# An antibody on acyl carrier protein: a walk around the interface

The target is acyl carrier protein from Lysinibacillus, and the binder is an antibody Fv, with each chain numbered sequentially from its own first residue.

Target sequence: MDIREYVLTSLQEKHEIEKLENLDELNYVEEGYVDSFGLVQFVFDLEEQFNITFSDEEMMSKDFQIVGKLIQLIEDKLSNL

Starting antibody, heavy and light chains: VH: EVQLQESGPSLVKPSQTLSLTCSVTGDSGRGDSLSWIRKFPGNKLEYMGYILFDGSTSYHPSLKSRISITRDTSKNQHYLQLSSVTTEDTATYYCANLLLDYWGEGTLVTVSA VL: DIVLTQSPATLSVTPGDSVSLSCRASQSVSNNLHWYQQKSHESPRLLIKYASTLASGIPSRFSGSGSGTDFTLSINSVETEDFGMYFCQQRYNNVHTFGGGTKLEIK

Folding the sequences together gives this model.
């Protein structure tokens, strides 16, 4: 599964994303697309889909909330298996 | 491996506040989030509520006026408080992670005059 | 909140029988429905996650199916260790709930 495609599709299906340009820089939490509960469900979806685990520190980080940086974090976890 | 252990009083009088602690031990990295569940004498489970890694909480609507879930991340401890208890709050109380694949052993709390 | 209705309340079987347990949600929970077993004096144990994925260490005689509102836990050839309580649980929204349970007992 393409990581970028899954991440964007997941966000778009559950939360209407109107901005299509500079998506990598989108902070999907601060822009109001995802609240704390939605974020946890999204984390569980990602962990199940990619068989990875995010730490408390990672989930609290600002980078986790930014689409491009989240994709990079997932890529890094998968290549460090 | 993560281990969860509930502790607190086994007997509470009606109208008092029930207070329990869940201690998280082991190599986790995910110890900041936790769930509280209880099992009533009739083998019914109730998901009481949870606290997320960012400290936000969600509570079962029937308990919202009486429940508080908090934590101390420096001690790896989580706390359940349930105020104004009645005999209907007699149950075995469990803590568990959010996915409910790791559970504590449970602690029976009896509410009796 | 989302109500999960389990049926039957009690199911009496002989070891070796194959059985199905039902869980019905009051509204769609997509695949965010999970199954737990609880034996006397034990904590609940995860059997099936996300409707159909077998949890680690769970025997292959257990399987789950369903999506949306109608879910089934199946046990192919019940063993004596399988008797106990079975619960479904949803985490689709921020108010997580359990079903009322099905007791699996020896006939």
């Amino acid at each position: 599964m393409d990581i970028r495609e899954y991440v964007l599709t997941s966000l778009q299906e559950k939360h209407e994303i109107e901005k299509l340009e500079n998506l990598d820089e989108l902070n999907y939490v601060e822009e109001g697309y995802v609240d704390s509960f939605g974020l946890v469900q999204f984390v569980f979806d990602l962990e199940e889909q990619f068989n990875i685990t995010f730490s408390d520190e990672e989930m609290m980080s600002k980078d986790f909330q930014i689409v491009g940086k989240l994709i990079q974090l997932i890529e890094d976890k998968l290549s460090n298996l | 491996e993560v281990q969860l252990q509930e502790s607190g009083p086994s007997l509470v009088k009606p109208s008092q506040t029930l207070s329990l602690t869940c201690s998280v031990t082991g190599d986790s990295g995910r110890g900041d989030s936790l769930s509280w569940i209880r099992k009533f004498p009739g083998n019914k489970l109730e998901y009481m509520g949870y606290i997320l890694f960012d400290g936000s909480t969600s509570y079962h609507p029937s308990l919202k006026s009486r429940i508080s879930i908090t934590r101390d991340t420096s001690k790896n401890q989580h706390y359940l408080q349930l105020s104004s208890v009645t005999t209907e709050d007699t149950a075995t109380y469990y803590c568990a992670n959010l996915l409910l694949d790791y559970w504590g052993e449970g602690t029976l709390v009896t509410v009796s005059a | 909140d989302i109500v999960l209705t389990q049926s039957p309340a009690t199911l009496s079987v002989t070891p070796g029988d194959s059985v199905s347990l039902s869980c019905r949600a009051s509204q769609s929970v997509s695949n965010n429905l999970h199954w737990y077993q609880q034996k006397s004096h034990e904590s609940p144990r995860l059997l099936i996650k996300y409707a159909s994925t077998l949890a680690s260490g769970i025997p292959s005689r257990f399987s789950g199916s369903g999506s949306g509102t109608d879910f089934t836990l199946s046990i192919n050839s019940v063993e004596t260790e399988d008797f106990g309580m079975y619960f479904c649980q949803q985490r689709y929204n921020n108010v997580h709930t359990f079903g009322g349970g099905t007791k699996l007992e020896i006939k």

Nothing here was measured at the bench: the structures and the effects on binding are all computed predictions.

## The first heavy-chain loop

We began in CDR-H1 with heavy-chain G29E. This mutation was predicted to disfavor complex formation, and strongly, so the starting design remained the current lead. Heavy-chain Gly29 had paired backbone to backbone with the target's Asp56. In the variant, Glu29 had only a slight contact with target Thr53, the modelled pose shifted, and the backbone hydrogen bonds from heavy-chain Gly31 and Asp32 to Asp56 were lost too. An added negative charge probably suited this acidic patch poorly, though the shift makes the cause hard to pin down.

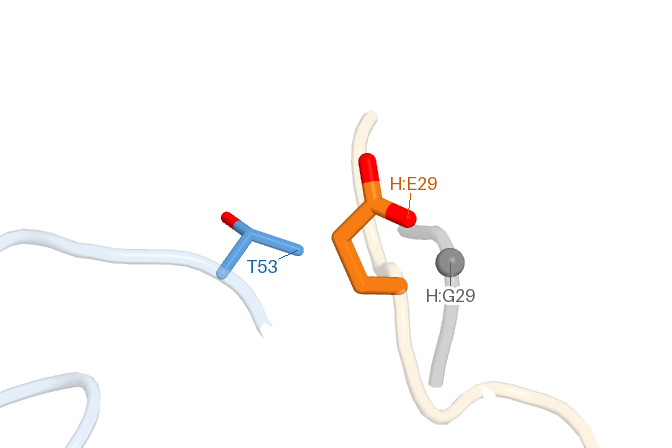
Heavy-chain G29E with the old binder laid onto the new pose, the old side chain in gray, the new one in orange and target Thr53 in blue. In every panel, a dashed line is a polar contact in that particular model; the text follows the consensus of the predictions, so the two can differ.

Next door was heavy-chain R30L. The flag here was a possible affinity loss, predicted to be large, and the lead did not change. Heavy-chain Arg30 had formed a salt bridge with target Glu47, a side-chain hydrogen bond to the backbone of Phe54, and contacts with Ser55 and Met59. Leu30 rested on Phe44 and Met59 and gained a backbone hydrogen bond to Asp56, but those from Gly29 and Asp32 disappeared. Leucine has no charge to offer Glu47, which likely mattered.

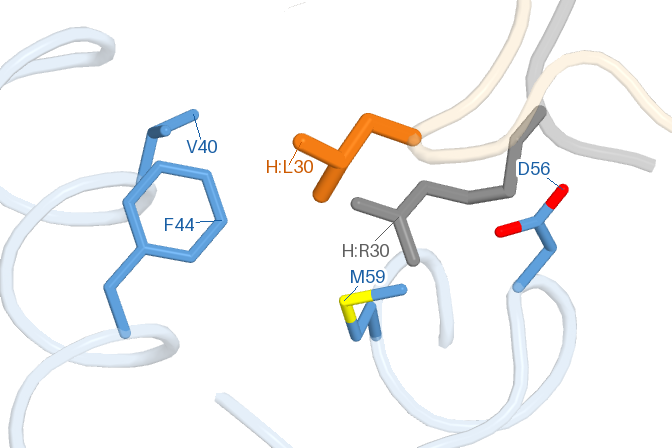
Heavy-chain R30L with the old binder laid onto the new pose, alongside target Val40, Phe44, Asp56 and Met59.

We then returned to position 29 with the opposite charge, heavy-chain G29R. Introduced into this binder, it was predicted to be a setback for binding, a plain one, and the current lead stood. The backbone pairing with Asp56 was lost again, and Arg29 made only marginal contact with target Glu47 and Thr53. A positive charge near acidic residues sounds attractive, yet no salt bridge formed in the model. The loss of the glycine's hydrogen bond probably outweighed whatever the charge offered.

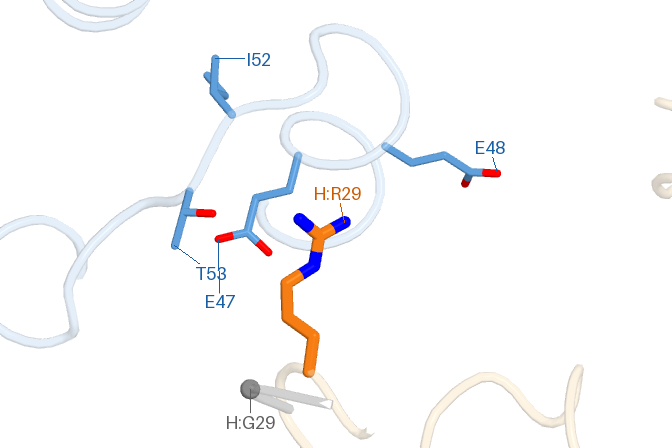
Heavy-chain G29R with the old binder laid onto the new pose, near target Glu47, Glu48, Ile52 and Thr53.

## The hydrophobic center and its light-chain neighbor

In CDR-H2, the mutation was heavy-chain F53L. It was expected to weaken binding by a wide margin, and the lead was kept. Heavy-chain Phe53 had sat among four target residues, Leu39, Val40, Met59 and Met60. Leu53 kept Met59, picked up Asp56 and lost the other three. Leucine is still hydrophobic, but it is smaller and not aromatic, so it probably filled this greasy site less completely.

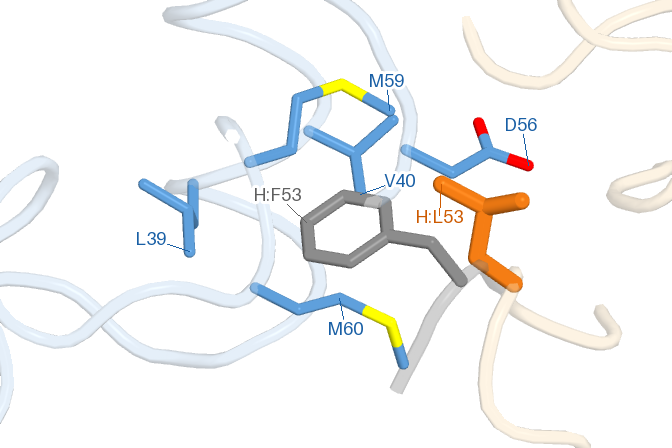
Heavy-chain F53L beside target Leu39, Val40, Asp56, Met59 and Met60.

CDR-H3 came next, with heavy-chain L98G. For this variant, predicted binding to the target was much lower, and the current lead held its place. Heavy-chain Leu98 had lain against target Phe44; Gly98 had little more than a brush with Met60. The pose shifted, and in CDR-H1 the Gly29 backbone pairing and Arg30's hydrogen bond to the Phe54 backbone both went. Glycine has no side chain to cover a hydrophobic surface, which is the likeliest root of the trouble.

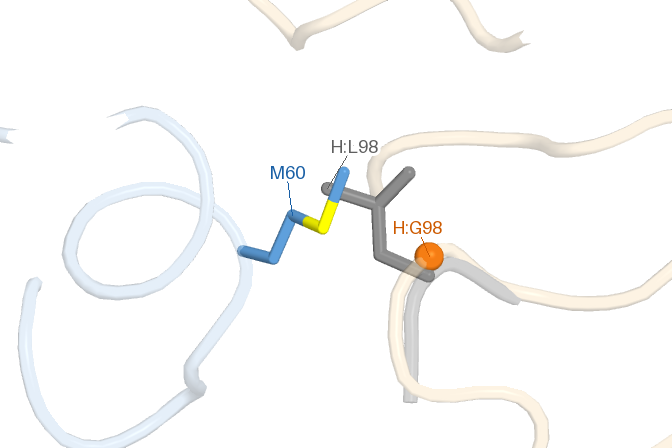
Heavy-chain L98G with the old binder laid onto the new pose, with target Met60 drawn.

Across in the light chain, CDR-L3 received R91P. The mutation was judged likely to disfavor complex formation, again strongly, and was not carried forward. Light-chain Arg91 had used its backbone to hydrogen-bond target Gln41. Pro91 lost that bond and lay against Phe37 instead, while the pose shifted and heavy-chain Gly29 and Gly31 lost their hydrogen bonds to Asp56. Proline lacks the backbone N–H of other residues and is rigid, so it was probably a poor fit for a position that works through its backbone.

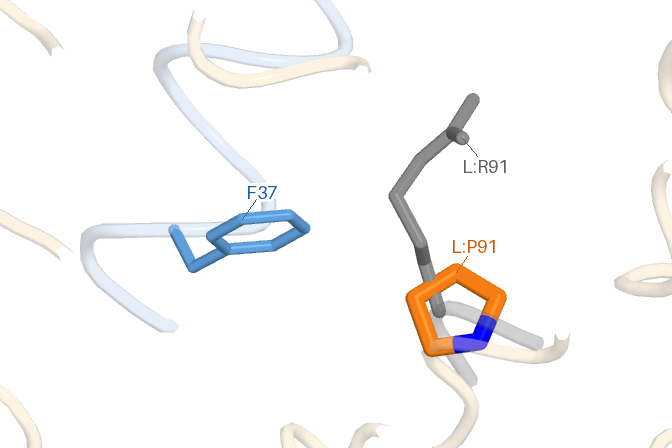
Light-chain R91P with the old binder laid onto the new pose, next to target Phe37.

## Back to the first heavy-chain loop

Heavy-chain R30N put a polar but uncharged residue where leucine had been tried. The flag was a possible affinity loss, predicted to be large, and the lead was unchanged. The salt bridge to target Glu47 and the hydrogen bond to the Phe54 backbone were both gone, leaving Asn30 with weak contacts to Thr53, Phe54, Ser55, Asp56 and Met59. Asparagine is shorter than arginine and carries no charge, so polarity alone was apparently not enough.

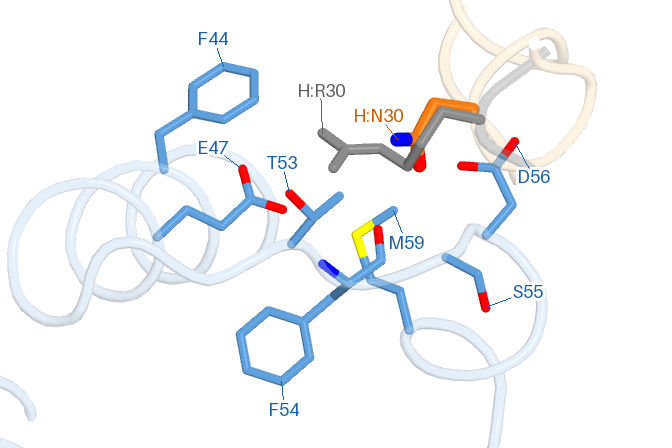
Heavy-chain R30N among target Phe44, Glu47, Thr53, Phe54, Ser55, Asp56 and Met59.

Heavy-chain G29N made the same kind of test at position 29: small, polar, neutral. Introduced into this binder, it was predicted to be a severe setback for binding, and the current lead stayed put. The backbone pairing with target Asp56 vanished, and Asn29 met Glu47 and Thr53 only lightly. Negative, positive and neutral side chains had now all lost that pairing, which suggests that having a side chain here was a problem whatever its charge.

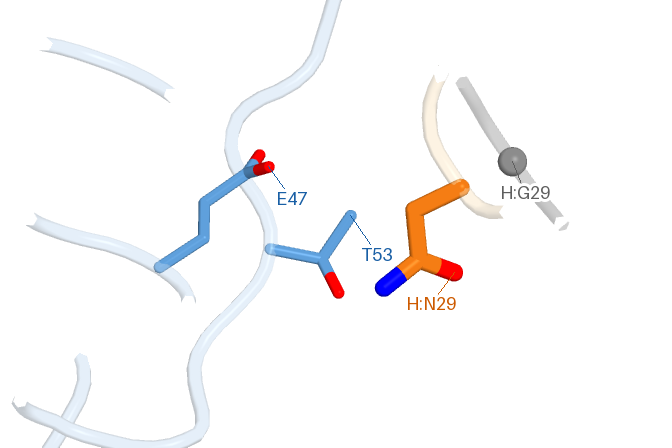
Heavy-chain G29N with the old binder laid onto the new pose, near target Glu47 and Thr53.

## The light-chain edge

At the tip of CDR-L3 the mutation was light-chain N94K. It was expected to improve binding, by a plain margin, and this variant became the current lead. Light-chain Asn94 had merely rested on target Phe37. Lys94 kept that contact and added a salt bridge with Asp35. Opposite charges attract, and a long, positively charged side chain probably made use of an acidic residue that the starting design had left alone.

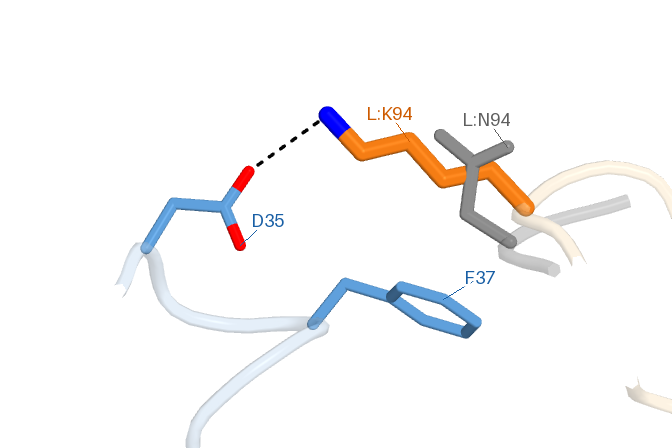
Light-chain N94K with target Asp35 and Phe37.

On this new lead we tried light-chain K49D, at a framework position. For this variant, predicted binding to the target was far lower, and it was dropped. Light-chain Lys49 had held a salt bridge with target Glu48; Asp49 had no steady contact with the target at all. Swapping a positive charge for a negative one removed the attraction and probably left some repulsion in its place.

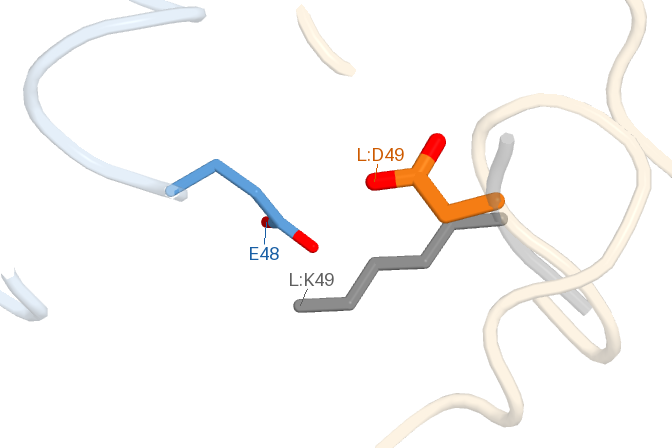
Light-chain K49D facing target Glu48.

Light-chain K94L then asked what the new lysine was contributing. The mutation was predicted likely to disfavor complex formation, with a large effect, so Lys94 stayed. Leu94 still lay against target Phe37 but lost the salt bridge with Asp35. Elsewhere the model even gained contacts, including a hydrogen bond from light-chain Asn32 to Gln41. Those gains evidently did not compensate, and the missing charge is the simplest explanation.

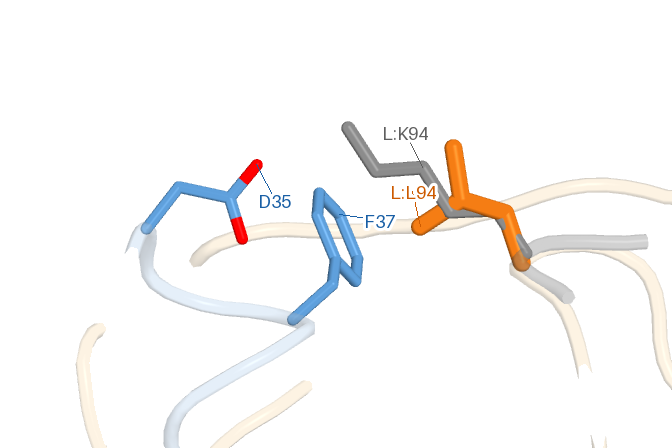
Light-chain K94L with target Asp35 and Phe37.

## Heavy-chain loops again

Heavy-chain R30V tried another hydrophobic residue in CDR-H1. The flag was a possible affinity loss, plain in size, and the lead was retained. Val30 gathered target Val40, Phe44 and Met59 and gained a backbone hydrogen bond to Asp56. Against that, the salt bridge with Glu47 and the bond to the Phe54 backbone were lost, as were the hydrogen bonds from Gly29 and Asp32 to Asp56. As with leucine and asparagine, losing the positive charge was probably part of the cost.

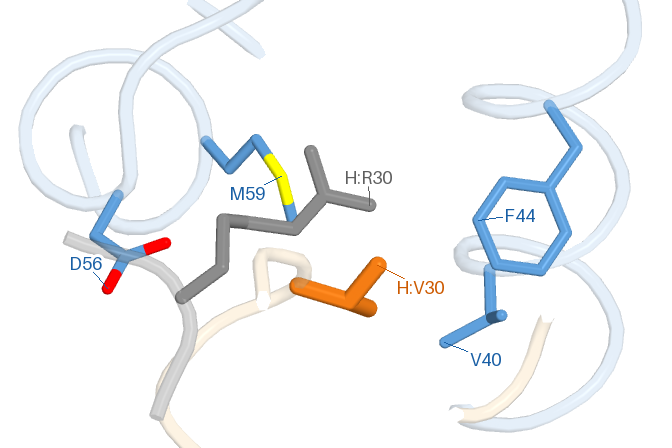
Heavy-chain R30V with the old binder laid onto the new pose, beside target Val40, Phe44, Asp56 and Met59.

In CDR-H2 we turned to heavy-chain L52T. Introduced into this binder, it was predicted to be a marked setback for binding, and it went no further. Leu52 had covered target Ser36 and Val40. Thr52 formed a hydrogen bond to Ser36 and touched Phe37, but gave up Val40. Around it, heavy-chain Leu98 moved off Phe44, and light-chain Arg91 lost its bond to Gln41. Threonine is smaller and more polar than leucine, so one new hydrogen bond probably did not repay the lost hydrophobic cover.

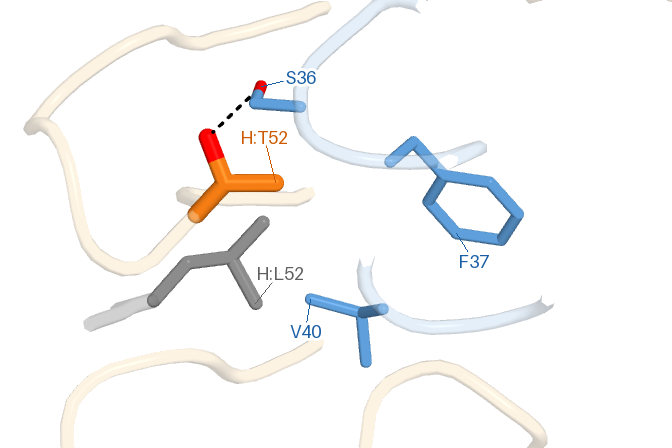
Heavy-chain L52T with target Ser36, Phe37 and Val40.

## Light-chain positions 93 and 94

Light-chain N93I sat beside the new lysine. It was expected to leave binding about as it was, and the current lead was kept. Both Asn93 and Ile93 made only faint contact with target Phe37. With so little contact before or after, a small effect is unsurprising.

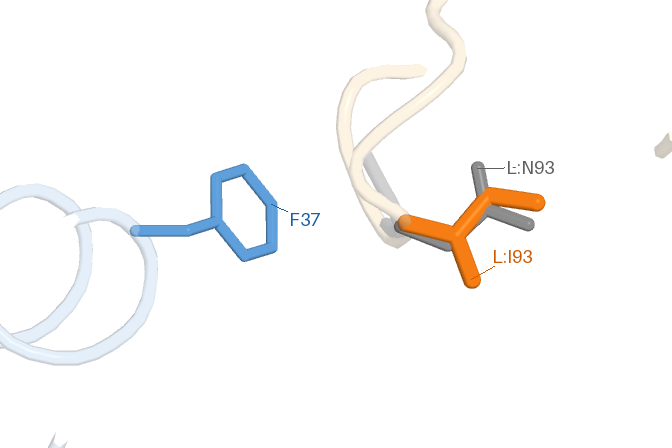
Light-chain N93I near target Phe37.

Light-chain K94D reversed the charge next door. For this variant, predicted binding to the target was far lower, and Lys94 stayed once more. Asp94 remained against target Phe37, just as leucine had, but the salt bridge with Asp35 was gone. Here two negative charges would face the same neighborhood, which is likely unfavorable.

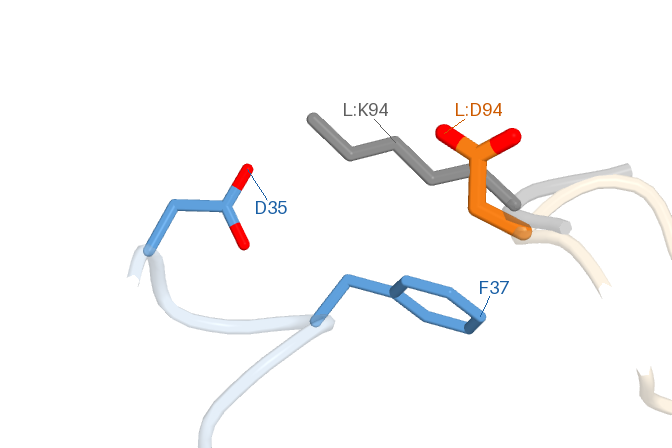
Light-chain K94D with target Asp35 and Phe37.

## Where the heavy chain meets Asp56

Heavy-chain D32Y replaced an acid in CDR-H1 with a tyrosine. The mutation was predicted likely to favor complex formation, by a plain margin, and this variant became the current lead. Asp32 had given a backbone hydrogen bond to target Asp56 while holding its own negative charge close to that residue. Tyr32 kept the backbone bond and the contact with Asp56, removed the like charge, and added a hydrogen bond to Glu57. Light-chain Tyr50 lost its contact with Glu48, but relief from repulsion plus the new bond probably counted for more.

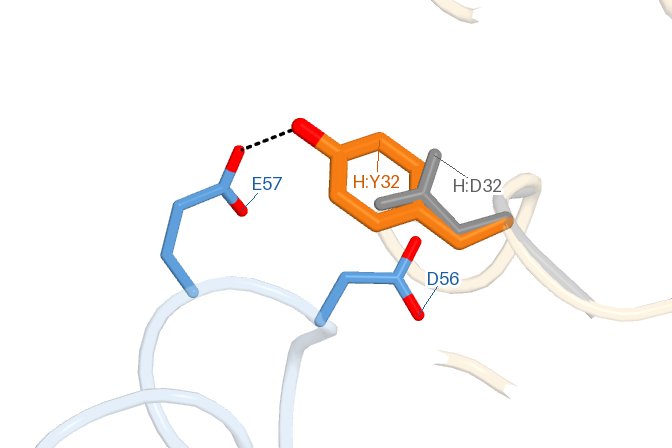
Heavy-chain D32Y with target Asp56 and Glu57.

With Tyr32 in place, light-chain N93I was tried again. The flag this time was a possible affinity loss, predicted to be large, and the lead was unchanged. Ile93 lost even the faint contact with target Phe37, while light-chain His96 gained one there. These contacts do not explain so large a drop, or why the same mutation had been neutral before Tyr32 was present.

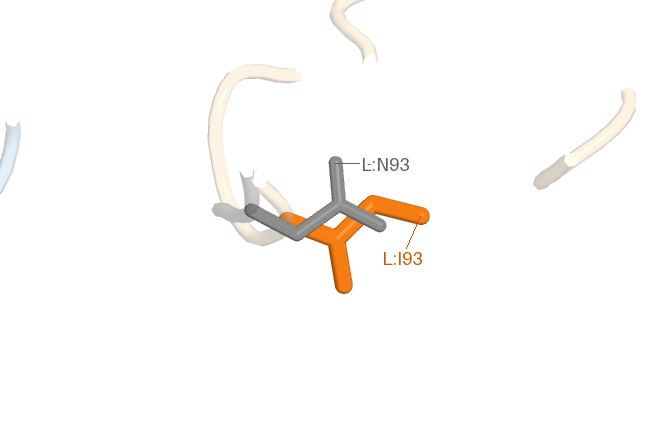
Light-chain N93I with the old binder laid onto the new pose, where no target residue is close enough to be drawn.

## The design we ended with

The best design overall carried two mutations, light-chain N94K and heavy-chain D32Y, and was predicted to bind better than the start.

Final antibody, heavy and light chains: VH: EVQLQESGPSLVKPSQTLSLTCSVTGDSGRGYSLSWIRKFPGNKLEYMGYILFDGSTSYHPSLKSRISITRDTSKNQHYLQLSSVTTEDTATYYCANLLLDYWGEGTLVTVSA VL: DIVLTQSPATLSVTPGDSVSLSCRASQSVSNNLHWYQQKSHESPRLLIKYASTLASGIPSRFSGSGSGTDFTLSINSVETEDFGMYFCQQRYNKVHTFGGGTKLEIK

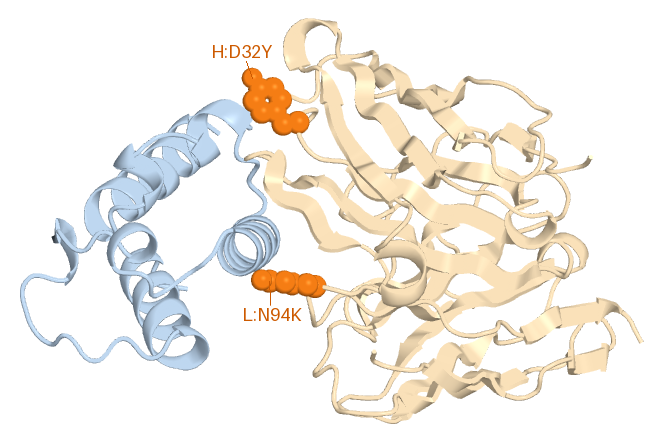
The whole final complex, target in pale blue and binder in pale orange, with the side chains that differ from the start as orange spheres.

## What this target wants from a binder

The predictions favor a binder that puts hydrophobic side chains at its center and positive charges around them. In the heavy chain, Phe53, Leu52 and Leu98 cover a greasy patch that includes target Val40, Phe44 and Met59; the smaller replacements tried at each were all predicted to be much worse.

Around that patch the target is acidic. Arginine at heavy-chain 30 answers Glu47, and lysines at light-chain 49 and 94 answer Glu48 and Asp35. Every replacement tried at these three positions lost its salt bridge and was predicted to bind less well, so an acid there is best avoided, and a hydrophobic stand-in was no substitute at 30 or 94.

Near Asp56, the predictions favor glycine at heavy-chain 29, where all three side chains tried lost the backbone pairing, and tyrosine over aspartate at 32. Light-chain 91 seems to need a residue that keeps its backbone bond to Gln41, which proline did not, although the pose shift clouds that lesson. Light-chain 93 calls for caution: isoleucine looked harmless in one background and costly in another, so a neutral mutation is worth testing again whenever the lead changes.